# Designing a nanobody against a SnoaL-like protein

The target is a SnoaL-like domain-containing protein from Sphingomonadaceae.

Target sequence: MDLEKRALAADLLHEFCWRADSGAGTGIAELFTDDATVATPHFRLAGREQIDAWFSERAKPGERTVRHLLSNLRFDEREDGTMEVTAYSMVTILLPTGEAARVAVGTSTDELVFEGGRALFARRQLDIAFEGRLPVDGGAA

Starting nanobody, numbered sequentially along the chain: EVQLVESGGGLVQTGDSLRLSCAASGSSVNGAPFAWFRQAPGKQRELVARVGGSGSTAYADFAKVRFTISRDTAKQTVYLQMSSLRPEDTAVYYCAVDHYYGAYWGQGTQVTVSS

The two are predicted to dock like this:
Amino acid sequence: MDLEKRALAADLLHEFCWRADSGAGTGIAELFTDDATVATPHFRLAGREQIDAWFSERAKPGERTVRHLLSNLRFDEREDGTMEVTAYSMVTILLPTGEAARVAVGTSTDELVFEGGRALFARRQLDIAFEGRLPVDGGAA
Amino acid sequence: EVQLVESGGGLVQTGDSLRLSCAASGSSVNGAPFAWFRQAPGKQRELVARVGGSGSTAYADFAKVRFTISRDTAKQTVYLQMSSLRPEDTAVYYCAVDHYYGAYWGQGTQVTVSS
């Protein structure tokens, strides 16, 4: 296991979450290769343009509160120098109405390439194990 | 929960226009992003257009000149105005509410564009 590659991989996964949560999706497509894919149980995005269209400007500050919490990262470096990273995630979304937050618990399985001293997503597979609601007291400040 | 119902599909000729509608019911979806996807036979669903809770829009390349997504928050309805339709636009069109890993989907509406 190349420890520098592992650190770059973890940083990439965390940067995606940061841009999605705090950055309203701005610049998320830059974390992907040109021909990257994103797949969920319900749809597939093929190439950086579709990824940008889906993730860019997802919500402006104050439209909703989203938090990605990642855990249990597993790193598997392959013989060709790519890396598979699997993580458990919990994503919470609270809409401006202040009702209960939506919660999705799932797994990401990502294929990463390493170019120019950084990691990039070549493929993201996002699966949902379960979802639910989280009652919120006091709402957002 | 949320239910999404698409309507407005049909059989049209090359060059025609269609307006698709997606009505949301059940839980409130105000503030959530909506999107239109399409699926041709034997292919995966592909993004057509997206509208955010604030009204910001994004389009796939094939759609950004010919299609317009819009939203009527009071009616909880999202529209896709399609112009200059071509045979390659033939697909089932699905409305989705964006919840990151999961989405609520409608049952789809068929659009068929003949030569």
């Amino acid at each position: 296991m190349d420890l520098e590659k592992r650190a770059l991989a973890a940083d990439l996964l965390h940067e995606f979450c940061w841009r999605a949560d705090s950055g309203a999706g701005t610049g998320i497509a830059e974390l992907f290769t040109d021909d990257a894919t994103v797949a969920t149980p319900h749809f597939r995005l093929a190439g950086r343009e579709q990824i940008d269209a889906w993730f860019s400007e997802r919500a402006k500050p104050g439209e909703r509160t989203v938090r990605h919490l990642l855990s249990n990262l597993r790193f598997d470096e392959r013989e060709d120098g790519t890396m598979e990273v699997t993580a458990y995630s919990m994503v919470t979304i609270l809409l401006p109405t202040g009702e209960a937050a939506r919660v999705a618990v799932g797994t990401s399985t990502d294929e990463l390439v390493f170019e120019g001293g950084r990691a990039l997503f070549a493929r993201r597979q996002l699966d949902i194990a379960f979802e639910g609601r989280l009652p919120v007291d006091g709402g957002a400040a | 929960e949320v239910q999404l119902v698409e309507s407005g599909g049909g059989l049209v000729q090359t060059g025609d226009s269609l307006r698709l509608s997606c009505a949301a019911s059940g839980s409130s979806v105000n503030g959530a992003p909506f999107a239109w996807f399409r699926q041709a036979p034997g292919k995966q669903r592909e993004l057509v257009a997206r509208v955010g809770g604030s009204g910001s829009t994004a389009y796939a390349d094939f759609a950004k000149v010919r299609f317009t997504i819009s939203r009527d928050t009071a009616k909880q309805t999202v529209y896709l105005q399609m112009s200059s339709l071509r045979p390659e636009d033939t697909a089932v069109y699905y409305c989705a509410v964006d919840h990151y890993y999961g989405a609520y989907w409608g049952q789809g509406t068929q659009v068929t564009v003949s030569s």

Every structure and binding effect described here is a computer prediction, not a measurement.

## CDR3 and CDR2

Q: Binder G102 only grazes the target's H42 and I128. What does G102D do?

A: Predicted affinity rises, and this variant becomes the parent. The aspartate packs against and hydrogen-bonds to target T40 and H42, probably supplying an anchor that glycine cannot.

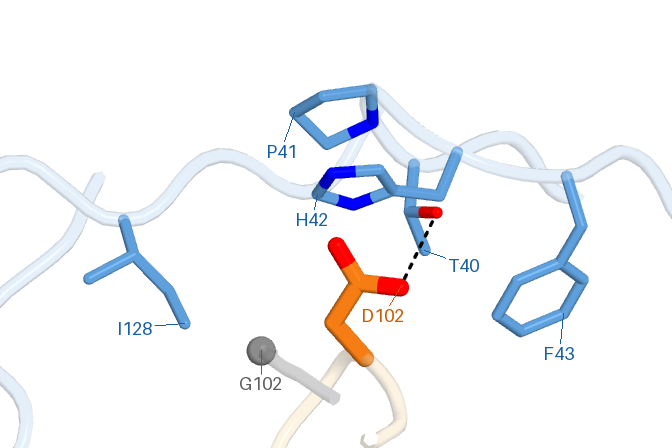
G102D near target T40, H42 and I128, with the old side chain gray, the new one orange and target residues blue. The close-ups each come from a single predicted structure, whose polar contacts are dashed; the text follows the consensus of the predictions, so the two can differ.

Q: Binder A58 rests on target A53. How does A58R fare?

A: It is predicted to be harmless. Arginine keeps that contact and adds a salt bridge to target D52, but with no clear gain, the parent stays.

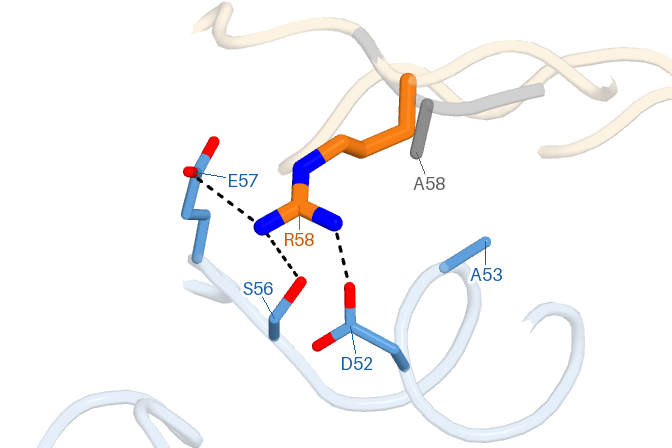
A58R beside target D52 and A53.

Q: Binder Y59 brushes target E49, while Y101 packs against target H68 and L126. What about Y59E+Y101Q?

A: The pair is predicted to be tolerated, though it is not kept. E59 finds no steady partner. Q101 still touches target L126 and hydrogen-bonds to S89 and the D127 backbone, perhaps offsetting the lost ring.

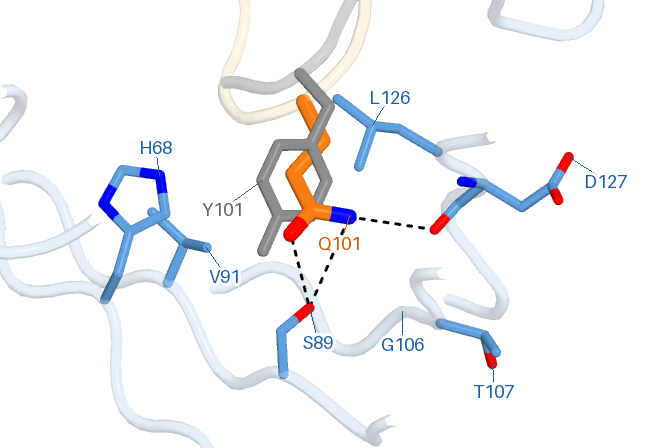
Y101Q among target H68, S89, L126 and D127.

Q: Binder A35 sits against target W54, and binder S56 hydrogen-bonds to target E57. What follows from A35P+S56K?

A: This variant is less likely to bind, by the model, and is dropped. No reliable pose emerges. Proline may distort the strand facing W54, but either mutation could be responsible.

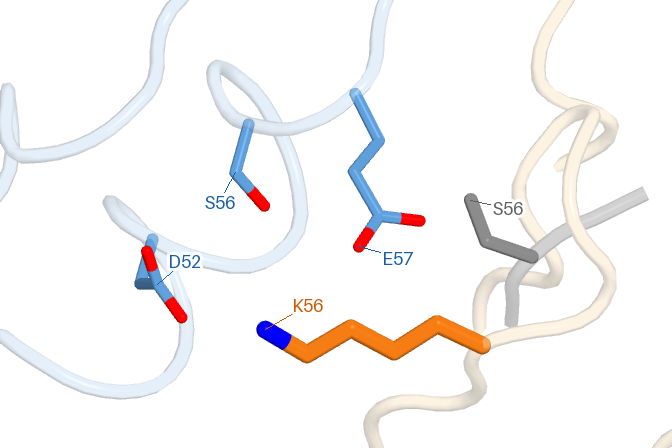
S56K near target D52, S56 and E57.

## CDR1 and CDR3

Q: Binder S28 skims target L95, and H99 hydrogen-bonds to target E131. What does S28N+H99N change?

A: The pair is computed to be favorable and becomes the parent. Neither asparagine makes much contact, but neighboring Y100 gains packing on target R58 and V66 and a backbone hydrogen bond to H68. CDR3 may settle better, though neither mutation can be credited alone.

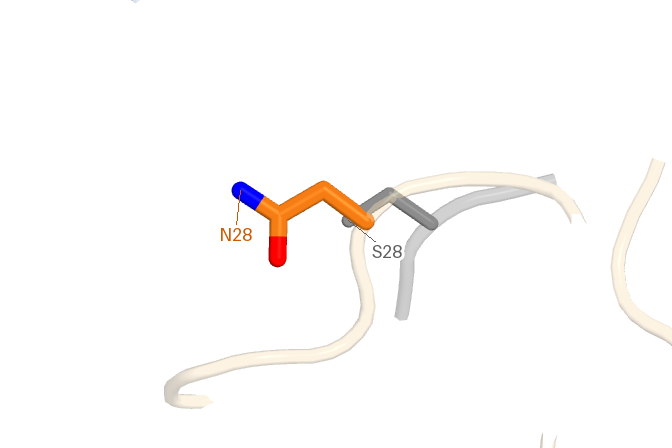
S28N, with no target residue close enough to draw.

Q: Binder Y100 nestles among target R58, R64, V66, H68 and I93, hydrogen-bonding to H68 and the A59 backbone. Binder D102 contacts target T40, H42 and I128. What happens with Y100F+D102G?

A: Predicted affinity falls sharply. F100 keeps most of the packing without those hydrogen bonds, and G102 hardly reaches H42. Either loss could matter, and the parent stands.

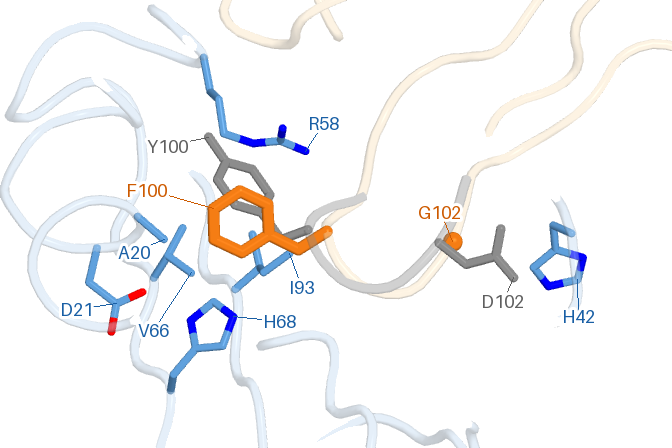
Y100F+D102G with target H42, R58, V66, H68 and I93.

Q: Binder Y101 now lies against target A104, I128 and E131, hydrogen-bonding to the last. How does Y101V compare?

A: Predicted affinity holds steady, so the parent is unchanged. Valine packs against target V91, A104 and I128, suggesting that a smaller nonpolar group suffices.

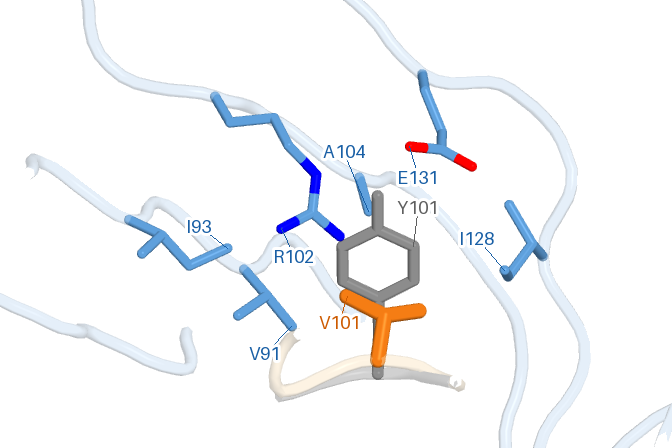
Y101V among target V91, A104, I128 and E131.

Q: Binder P33 lightly touches target E57 and R58, binder S56 bonds to E57, and D102 bonds to target H42. What comes of P33I+S56P+D102R?

A: The trio is predicted to be severely damaging and is discarded. The model cannot place it with confidence. A bulky positive residue at 102 is one suspect, but moving prolines could also reshape the loops.

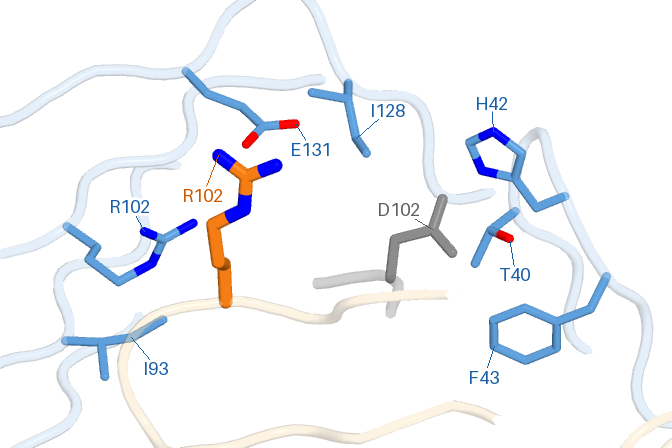
D102R laid onto the parent's pose, near target T40, H42 and R102.

Q: What if binder Y101, with its contacts to target A104, I128 and E131, is changed by Y101E?

A: The mutation is computed to be unfavorable and is left behind. Glutamate scarcely touches A104 and I128. A negative charge probably suits this largely nonpolar patch poorly, especially near E131.

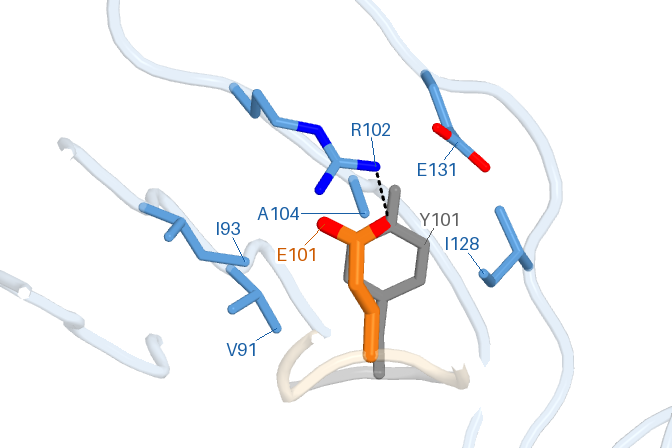
Y101E near target A104, I128 and E131.

Q: Binder S54 hydrogen-bonds to target E57, and D102 to target H42. What is the effect of S54R+D102E?

A: By the model, this variant is far less likely to bind, and the parent remains. R54 forms a salt bridge with E57, but E102 loses H42 and sits near the like charge of target E131. Glutamate may be too long for the aspartate's site.

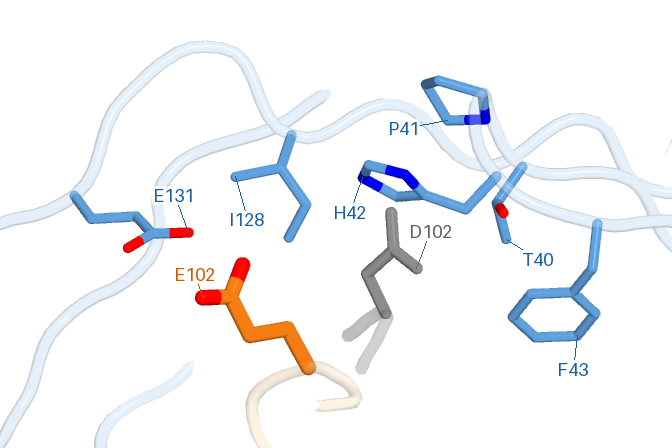
D102E near target T40, H42 and E131.

Q: Binder Y100 spans target R58, R64, V66, H68 and I93, while D102 sits against target T40 and H42. Where does Y100Q+D102H lead?

A: Predicted affinity falls steeply, ruling the pair out. Q100 retains only V66 and H68, and H102 turns to target E131. Both reduced packing and the lost H42 bond may contribute.

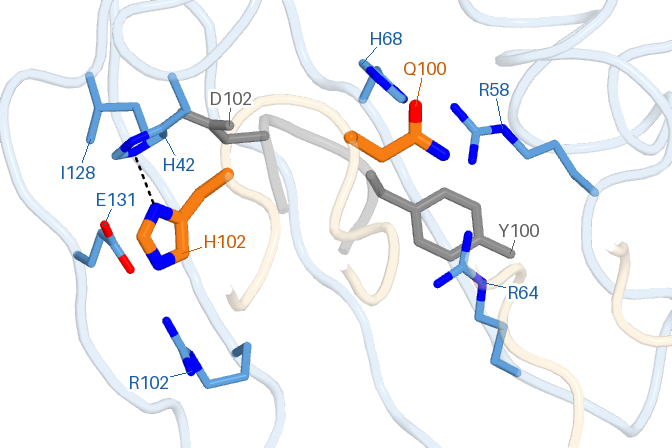
Y100Q+D102H with target H42, R58, H68 and E131.

Q: Binder A32 just reaches target R64. What does A32L do?

A: It is predicted to be tolerated, without replacing the parent. Leucine packs against R64, but binder contacts with target H68 and R102 weaken, perhaps canceling the gain.

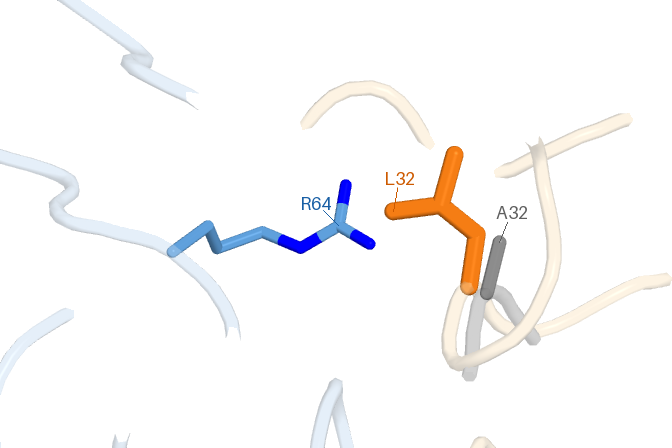
A32L beside target R64.

Q: Binder P33 grazes target E57 and R58, and D102 hydrogen-bonds to target H42. How does P33I+D102E fare?

A: The pair is predicted to be very harmful and is rejected. I33 packs against target R58 and R64, while E102 abandons H42 for a salt bridge with target R102. This again suggests that charge alone cannot replace the aspartate's fit, though P33I may share the blame.

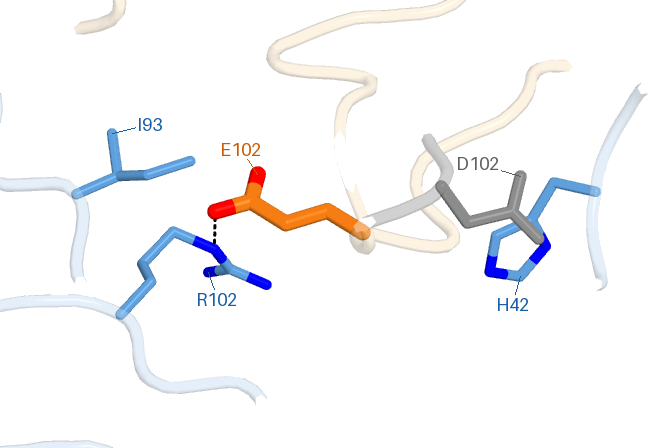
D102E near target H42, I93 and R102, with the parent laid onto the variant's pose.

Q: Binder N30 and A32 both skim target R64. What about N30L+A32L?

A: Predicted affinity hardly moves, and the parent stays. L32 again packs against R64, while L30 remains at the fringe, where it probably has little to offer.

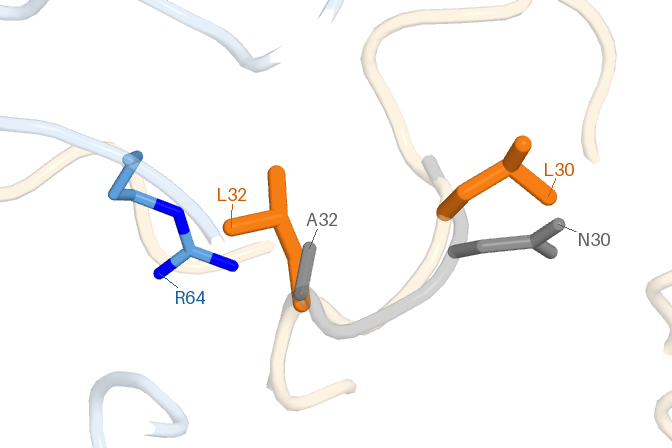
N30L+A32L beside target R64.

## Across the CDR loops

Q: Binder G52 brushes target E57, and Y101 contacts target A104, I128 and E131. What does G52A+Y101F bring?

A: The pair is predicted to be harmless but is not adopted. A52 still makes little contact. F101 shifts toward target S89, V91 and G106 while keeping A104, so the tyrosine hydroxyl seems dispensable.

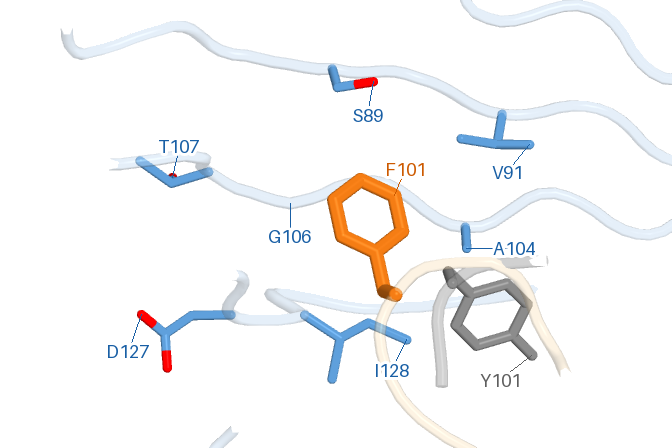
Y101F among target S89, V91, A104 and G106.

Q: Binder D102 packs against target T40, H42 and I128 and hydrogen-bonds to H42. What does D102G do alone in this parent?

A: It is computed to be strongly unfavorable, so aspartate stays. Glycine makes only glancing contact, and Y100 loses its backbone bond to target H68. The aspartate probably helps position the whole loop, and its removal could suffice to explain Y100F+D102G.

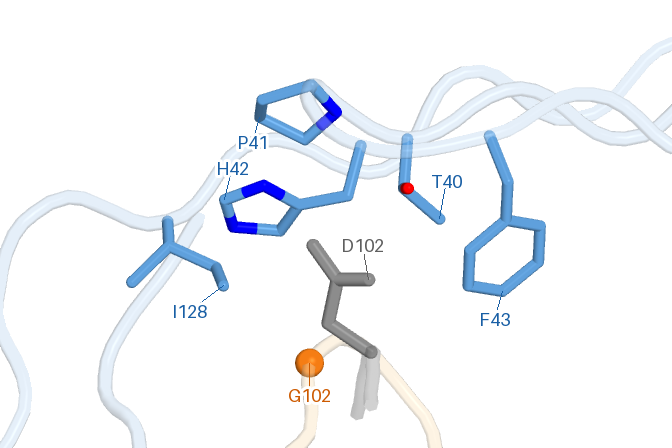
D102G near target T40, H42 and I128.

Q: Binder A32 and G52 lightly touch target R64 and E57, respectively, and binder A58 rests on target A53. What happens with A32L+G52A+A58R?

A: The combination is predicted to be advantageous and is carried forward. L32 packs against R64 and A52 against E57. Binder R58 forms a salt bridge with target D52 and a hydrogen bond with target S56. Each mutation appeared earlier in a neutral variant, so small gains may be adding up.

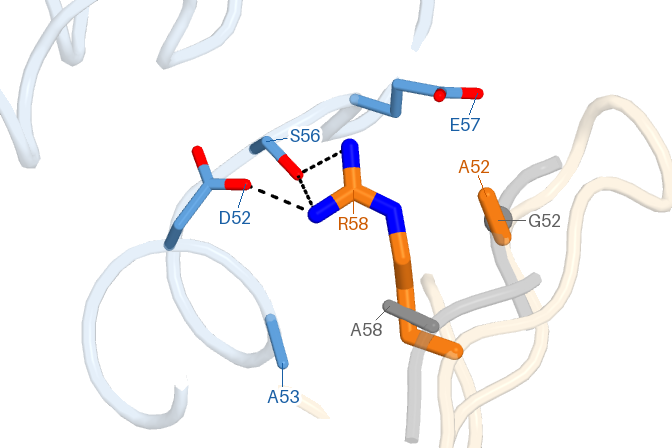
G52A+A58R with target D52, A53, S56 and E57.

## The whole interface

The best design carries S28N+A32L+G52A+A58R+H99N+G102D. Its modeled interface is confident, and it is predicted to bind far better than the starting nanobody.

Final sequence: EVQLVESGGGLVQTGDSLRLSCAASGSNVNGLPFAWFRQAPGKQRELVARVAGSGSTRYADFAKVRFTISRDTAKQTVYLQMSSLRPEDTAVYYCAVDNYYDAYWGQGTQVTVSS

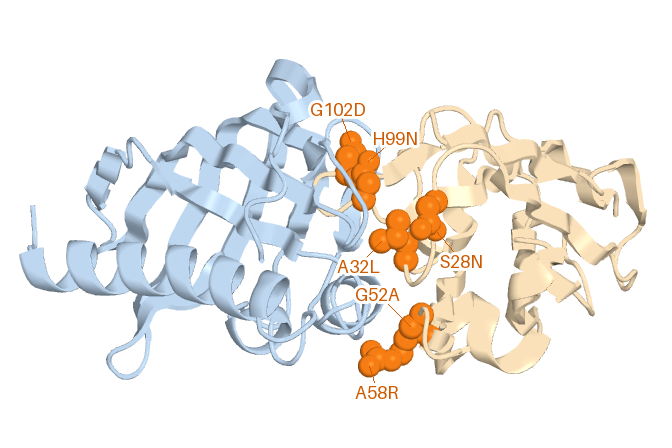
The final complex, with the target pale blue, the binder pale orange and side chains that differ from the start as orange spheres.

The predictions most clearly favor aspartate at binder position 102, a short hydrogen-bond acceptor against target T40 and H42. Glycine there is costly, and every variant with glutamate, histidine or arginine fares much worse, though each carries other mutations too.

Binder Y100 covers target R58, R64, V66 and I93 and looks worth keeping, although it is never changed alone. Position 101 accepts uncharged side chains of varied size, but glutamate is disfavored. Binder A35, F37 and W105 provide nonpolar cover for target W54 and F43, while R50 bonds to the target backbone around W54 and D98 pairs with target R58.

Around this core, the predictions favor the binder's N28 and N99 as a pair, and its L32, A52 and R58 together. They argue for caution in replacing binder P33 or S56 or putting proline at 35, and against giving up the H42 anchor for a salt bridge elsewhere.